Exploring a nanobody interface with a phage ABA sandwich domain

The target was a phage ABA sandwich domain-containing protein from Bacillaceae, and the binder was a 122-residue nanobody. All structures and binding outcomes here were computed with a model, and none was measured. Numbering runs sequentially along each chain and follows no antibody scheme.

Target sequence: MDKTEIIARRILGWKLNRWDRWYDPETKQFISVADFQPAHRLEHALMIVNRLKQTGYDYKVIENHHVCFNGICASGASLAEAITEAAYAIADNSQVADGWL

Starting nanobody: QVQLVESGGGVVQAGGSLRLSCAASGSPVSDYDNAWYRQAPGNVRRLVAAILRDDGAKNYEDSVRGRFTISRDNAENTVSLQMNSLKPEDTAIYYCNVIKNFTPSRGDEESWGQGTQVTVSS

Predicted starting complex, target first:
Amino acid sequence: MDKTEIIARRILGWKLNRWDRWYDPETKQFISVADFQPAHRLEHALMIVNRLKQTGYDYKVIENHHVCFNGICASGASLAEAITEAAYAIADNSQVADGWL
Amino acid sequence: QVQLVESGGGVVQAGGSLRLSCAASGSPVSDYDNAWYRQAPGNVRRLVAAILRDDGAKNYEDSVRGRFTISRDNAENTVSLQMNSLKPEDTAIYYCNVIKNFTPSRGDEESWGQGTQVTVSS
């Protein structure tokens, strides 16, 4: 399971169906797996930031594409990549079960 | 529904500066994440800068970090983009945007302005 999938499941709370589409229970929308690219698209990375802030994380952007969520920090070649790496560090330590439709 | 009107575009020499402004009506800009996007000819619209609701965190695409500054004036209900050290590759139509939640699909849950042209000559 790659970083993007782990983040989608454990941070965003999305569920995967058998046709390679994410389902977001909050918005009741389906999103193709190929369309969600948070390491490459800053707007997708900002979806992750919004979700983490809603759950109580304090988001900080530091020079050189270095970001922190409550002291869980990561760097990247871009801001989007840094956000994705920090979110992955949170998600990888999560105990949320992987959801399926 | 929030209405957005951009201004401040134009033609400028490389190395120059422009300040874009986005006037909002219908709702406070502070109720949304606020963003500037740009679209060069033949390309998809891409995020340039965002200022998040609540804490005002500023987020920039790598290609503009250090050169562009997004700001929000809640009293005037405006969002601005100060663009310094402009390059020919910054040439695009710039759009301001308000959104409750960012999404992989463009335009689905957003309000957009009409766009303002920025042209940077060599």

The starting design sat across a helical stretch of the target and a neighbouring strand. In CDR2, L52 and A57 lay against target Y59, while N59 hydrogen-bonded to that tyrosine and packed against it and target L46 and L79. Binder D55 formed a salt bridge with target K53. From CDR3, F102 and P104 covered target I31, H44, L46 and M47, and D33 in CDR1 hydrogen-bonded to target N50. In the framework, L47 rested on target L42 and E43, D62 and R65 hydrogen-bonded to target H65, and R46 lay near the like-charged target R41. Each candidate was built on and compared with the baseline, the best design up to that point.

The first candidate was L52W/D54E/P104L. Binder L52 had leaned on target Y59, D54 had no stable partner, and P104 had covered target I31, H44 and M47. Predicted affinity fell steeply, and the model could not place the nanobody reliably. Tryptophan may have crowded CDR2, or losing proline may have loosened CDR3, but the effects could not be separated.

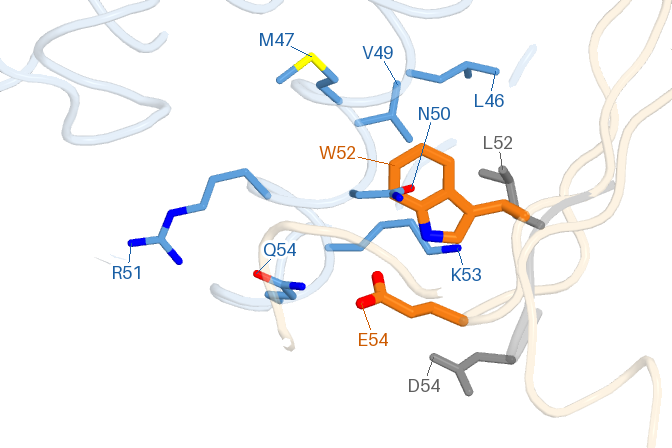
L52W and D54E laid onto the baseline pose near target N50, K53 and Q54, with old side chains in gray, new ones in orange and target residues in blue. Only one of the repeated predictions is pictured each time, with dashes for its possible hydrogen bonds; the discussion ignores those that don't recur across predictions.

L52D/R53Y/P104K changed the same leucine and proline, along with binder R53, whose backbone had hydrogen-bonded to target K53. This candidate was predicted to bind far more weakly and had no dependable pose. Two nonpolar packing residues had become charged, and burying a charge without a partner is costly, which offered one possible explanation.

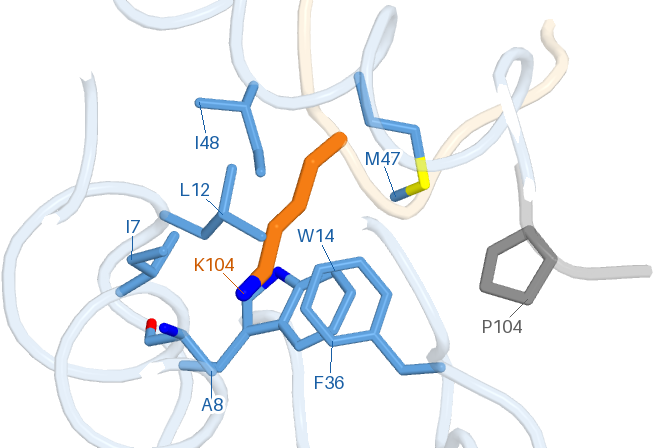
P104K laid onto the baseline pose, with target W14, F36 and M47 among the residues shown.

The next replacement, I99F, concerned a CDR3 isoleucine that had no consistent contact with the target. Predicted affinity fell. The phenylalanine found no lasting partner either, so the contacts did not explain the decline.

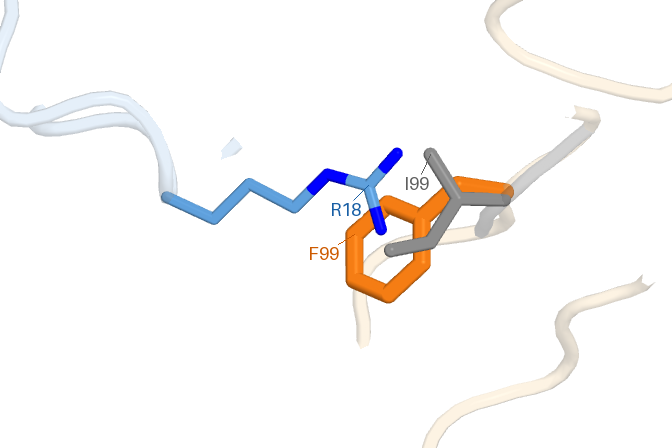
I99F with target R18, the old binder laid onto the new pose.

In N59S/T103E/R106Y, binder N59 had been bonded to target Y59 and packed between it and target L46 and L79. In CDR3, T103 had only grazed target M47, and R106 had no regular contact. The result was a large drop in predicted affinity, with no trustworthy placement. Serine may have been too short to do the asparagine's work, though either CDR3 replacement could also have contributed.

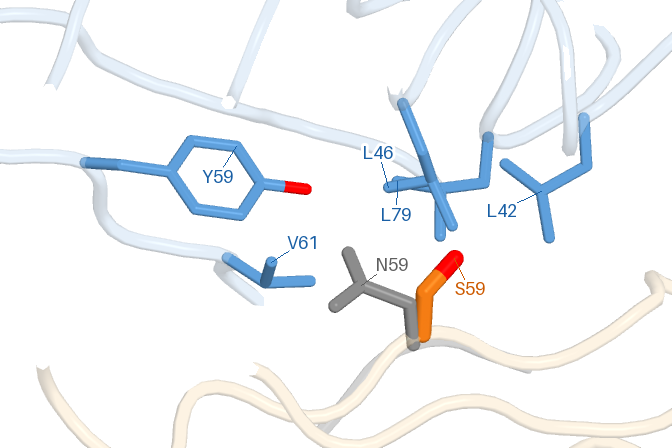
N59S laid onto the baseline pose beside target L46, Y59 and L79.

N59D/R106N revisited the asparagine at target Y59 and the unengaged arginine. The nanobody was predicted to bind much more weakly, and its position was again uncertain. Aspartate has nearly the shape of asparagine, but it adds a charge beside the target's leucines and lacks the amide's hydrogen-bond donor. This and the previous candidate were consistent with a need for a neutral amide at binder position 59, although both also replaced R106.

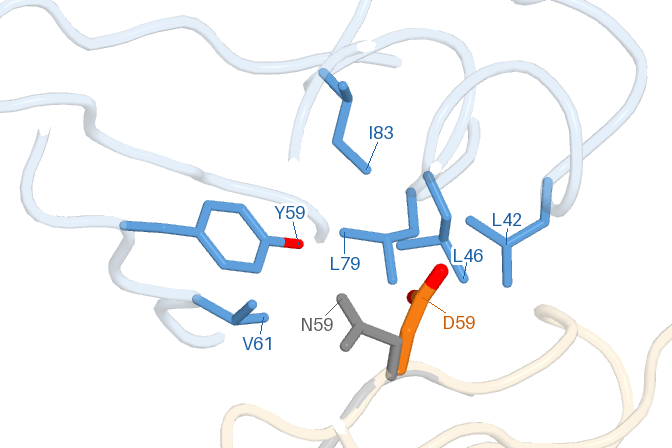
N59D laid onto the baseline pose near target L42, L46, Y59 and L79.

L52T/P104V put small branched side chains in place of the leucine on target Y59 and the proline on target I31, H44 and M47. Predicted affinity fell sharply, and no reliable pose emerged. Bulky, charged and small replacements had now all fared badly, suggesting that the particular shape of L52, P104 or both mattered. Because the two always changed together, neither could be singled out.

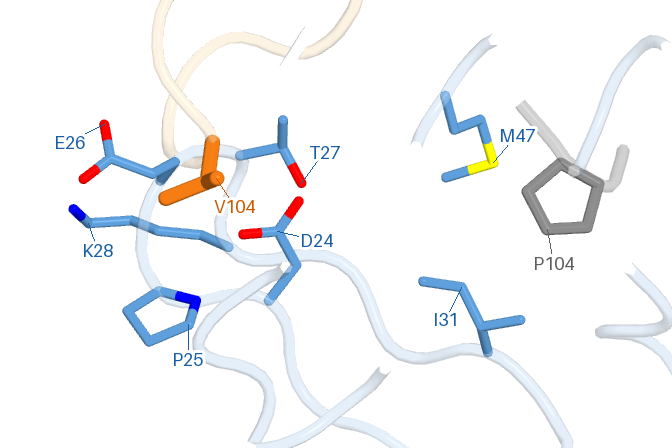
P104V laid onto the baseline pose, with target E26, T27, I31 and M47 among the residues shown.

D33N exchanged the CDR1 aspartate, which had hydrogen-bonded to target N50, for its neutral amide. This candidate was predicted to bind more tightly and became the baseline. The asparagine only brushed target N50, so no new contact accounted for the gain. One possibility was that a neutral group was easier to shield from water at this site than a carboxylate.

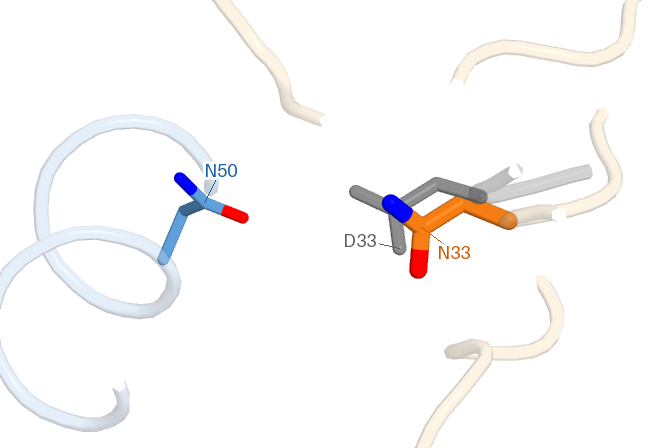
D33N beside target N50.

K100G/S105H altered two CDR3 residues. K100 had made slight contact with target N50, and S105 had hydrogen-bonded to target Q29 through both backbone and side chain. A large fall in predicted affinity followed. The pose shifted, leaving G100 in faint contact with target Q29 and M47 and H105 just reaching Q29. Binder I99 gained packing on target L46, but F102 lost it, and P104 left target W14. The paired replacements may have unsettled the loop.

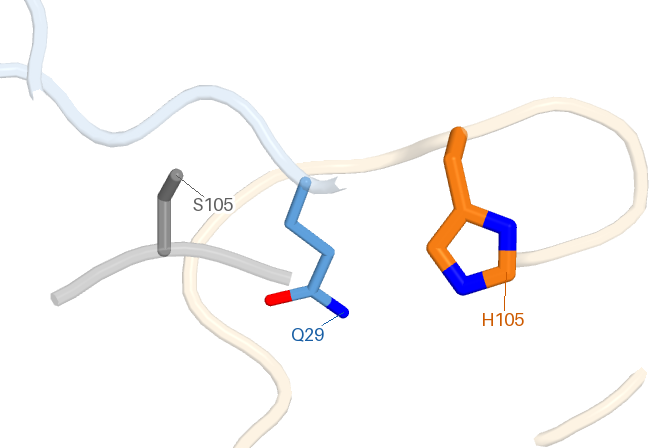
S105H near target Q29, the old binder laid onto the new pose.

S105R changed only the serine bonded to target Q29. Predicted affinity stayed about level, and the baseline was kept. The arginine hydrogen-bonded to the backbone of target F30 and lay along I31, apparently trading one set of contacts for another of similar value.

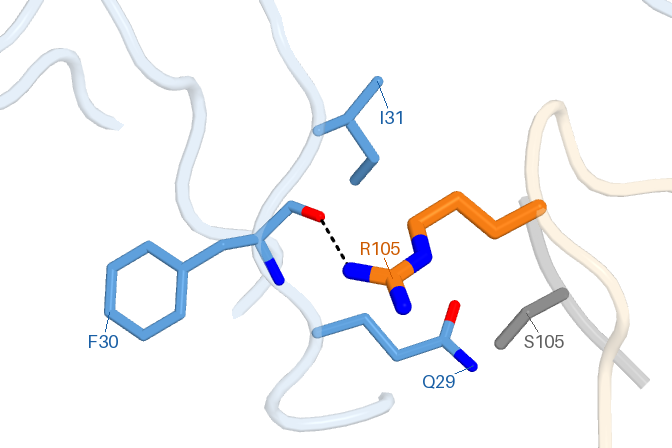
S105R with target Q29, F30 and I31.

T103F placed an aromatic ring where the binder's threonine had skimmed target Q29 and M47. It made little difference to predicted affinity and was not carried forward. F103 did pack widely, against target W14, I31, D35, F36, H44 and M47, but neighbouring P104 lost its contacts with W14 and M47. The ring seemed partly to take over surface the loop already covered, which could explain why more contacts brought no benefit.

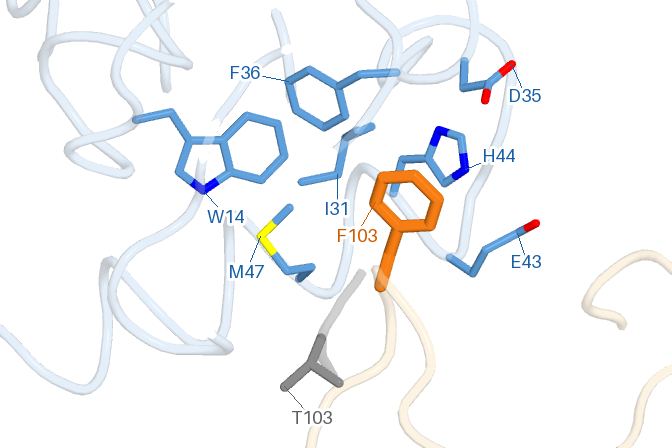
T103F among target W14, I31, D35, F36, H44 and M47.

A57I/T103W enlarged that same threonine and the CDR2 alanine resting on target Y59. Predicted affinity rose, and both replacements entered the baseline. I57 kept the contact with target Y59 and extended to V61, as a longer nonpolar side chain can along a strand. W103 packed against target I31, D35, F36, E43, H44 and M47 and hydrogen-bonded to H44, while F102 and P104 gave up some packing. Added nonpolar coverage was a plausible cause. However, neither replacement was tested alone, and the even result with F103 cautioned against crediting ring size by itself.

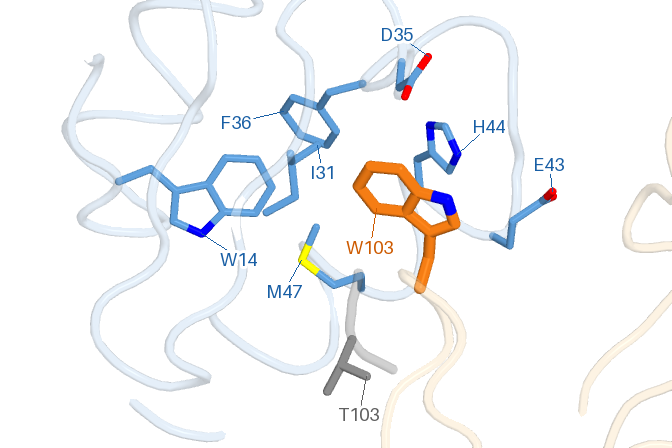
T103W among target I31, D35, F36, E43, H44 and M47.

D31S/I99F/K100G combined a CDR1 replacement with two already tried in other settings. Binder D31 and I99 had no persistent contacts, and K100 lightly touched target N50. The candidate was predicted to bind more tightly, so all three were carried forward. S31 remained unengaged, but F99 now packed on target L46 and the G100 backbone hydrogen-bonded to target N50. Binder N101 gained contacts with target N50 and R51, and the L47 backbone bonded to target E43. Meanwhile F102 left target L46, and W103 lost its hydrogen bond to H44. Glycine's flexibility may have let CDR3 settle differently, with F99 taking over the leucine from F102. Since I99F and K100G had each appeared in a weaker candidate, their value probably depended on the surrounding sequence.

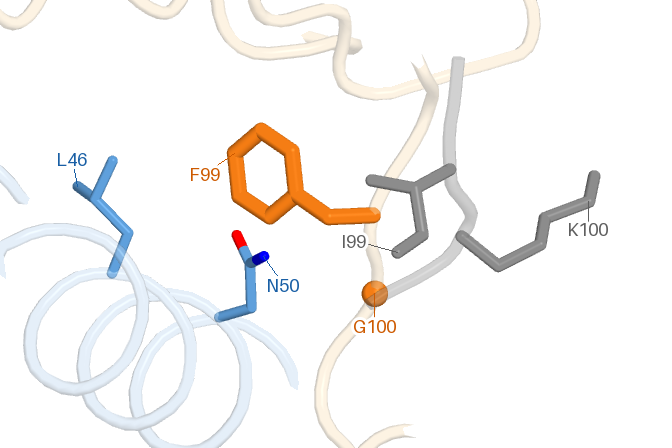
K100G and I99F beside target L46 and N50.

Next came N33V/N101R/F102Y. Binder N33 had been in marginal contact with target N50. N101 had packed on N50 and hydrogen-bonded to target R51 and Q54, and F102 had lain against target E26, T27 and R51. Predicted affinity dropped far below the baseline. In a shifted pose, V33 still only grazed target N50, R101 had no stable partner, Y102 moved to target K53, and F99 came off target L46. An arginine may have been ill suited to a site near target R51 and K53, but the other replacements could share the responsibility.

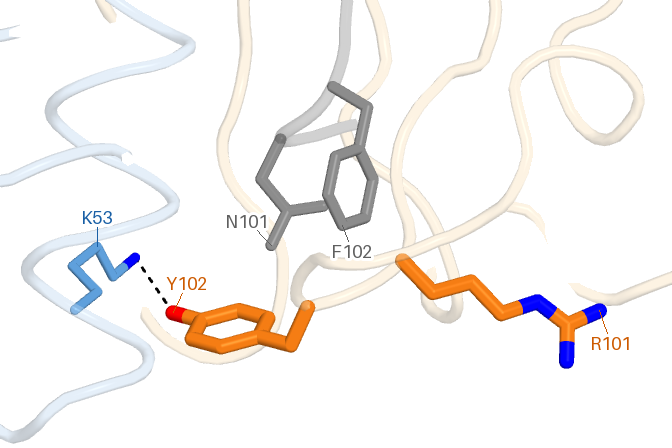
F102Y and N101R with target K53, the old binder laid onto the new pose.

G100D added an acidic side chain where the glycine backbone had bonded to target N50. Predicted affinity was essentially unchanged, and glycine was retained. D100 made only light contact with target M47 and N50, while binder N33 and N101 formed hydrogen bonds to N50. Those bonds may have compensated, so neither glycine nor its backbone bond appeared indispensable.

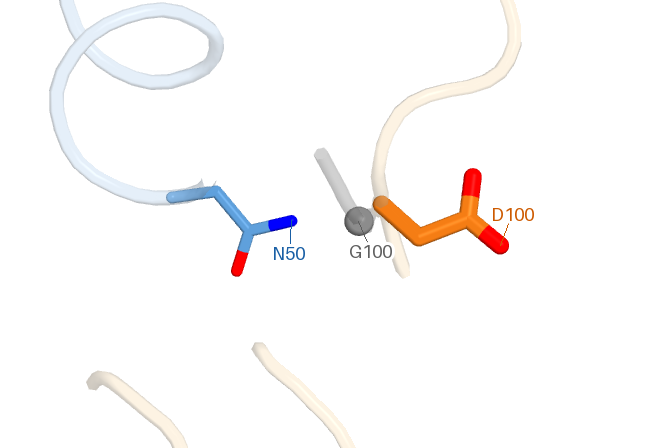
G100D beside target N50.

S105T added a methyl group to the binder's serine, which by then was just brushing target Q29. The candidate was predicted to bind about as tightly as the baseline, which stayed in place. Threonine touched Q29 just as lightly. Elsewhere, binder N33 gained a hydrogen bond to target N50, G100 lost one, and R65 left target H65. Together with S105R, this suggested a tolerant position.

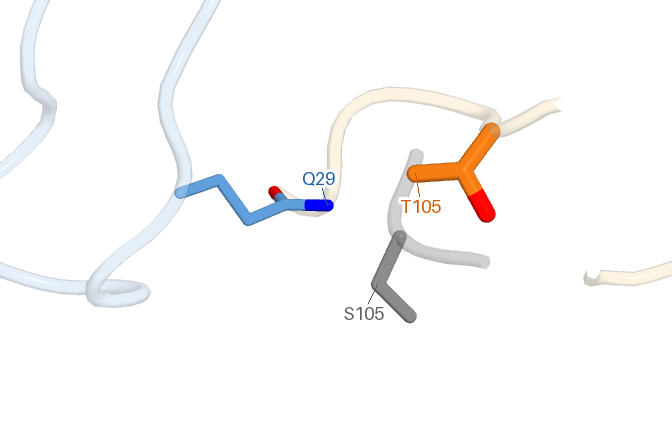
S105T near target Q29, the old binder laid onto the new pose.

F99I returned the binder residue packed on target L46 to isoleucine. The reversion was predicted to bind more weakly, so phenylalanine stayed. I99 still reached L46. The lost contacts, from binder G100 to target N50 and from R65 to target H65, had also disappeared with S105T at no clear cost, so they did not explain the fall. The ring may have covered L46 better in this arrangement of the loop. The same single exchange had favored isoleucine in the starting design, where neither side chain held on to the target.

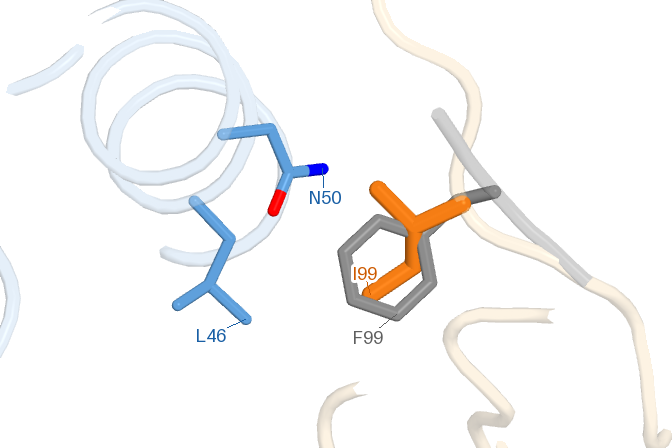
F99I beside target L46 and N50.

The best design overall carried D31S/D33N/A57I/I99F/K100G/T103W. It was predicted to bind far more tightly than the starting nanobody, and its interface was modelled with confidence.

Final nanobody: QVQLVESGGGVVQAGGSLRLSCAASGSPVSSYNNAWYRQAPGNVRRLVAAILRDDGIKNYEDSVRGRFTISRDNAENTVSLQMNSLKPEDTAIYYCNVFGNFWPSRGDEESWGQGTQVTVSS

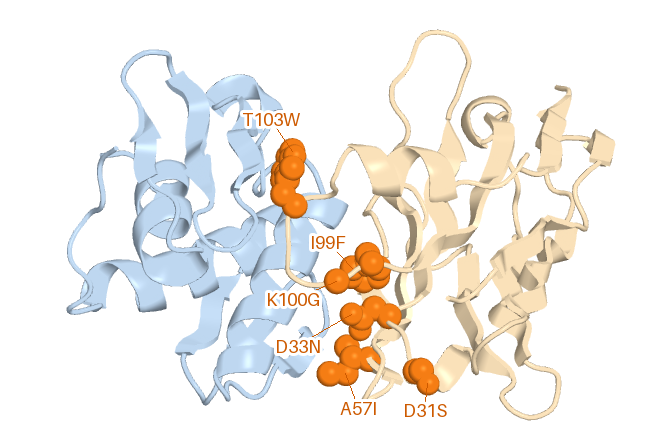
The final complex, with the target in pale blue, the binder in pale orange and side chains that differ from the start as orange spheres.

Taken together, the predictions favored nonpolar packing bordered by neutral hydrogen-bonding groups. In CDR2, that meant L52 and I57 over target Y59 and V61, with the N59 amide bonded to the tyrosine beside target L46 and L79. In CDR3, the favored combination had aromatic F99 on target L46, F102 against target E26, T27 and R51, and W103 across the patch around target W14, I31, F36, H44 and M47. Near target N50, neutral N33 was preferred to aspartate, and N101 linked target N50, R51 and Q54. The D55 salt bridge to target K53 and the framework contacts with target L42, E43 and H65 completed the interface, though they were never varied.

Binder positions 100 and 105 tolerated the single replacements tried. The predictions argued against combinations that disturbed L52 with P104, N59 with R106, K100 with S105, or N33 with N101 and F102. They also argued against adding bulk for its own sake, since phenylalanine at position 99 was favored only in a loop that brought it against target L46.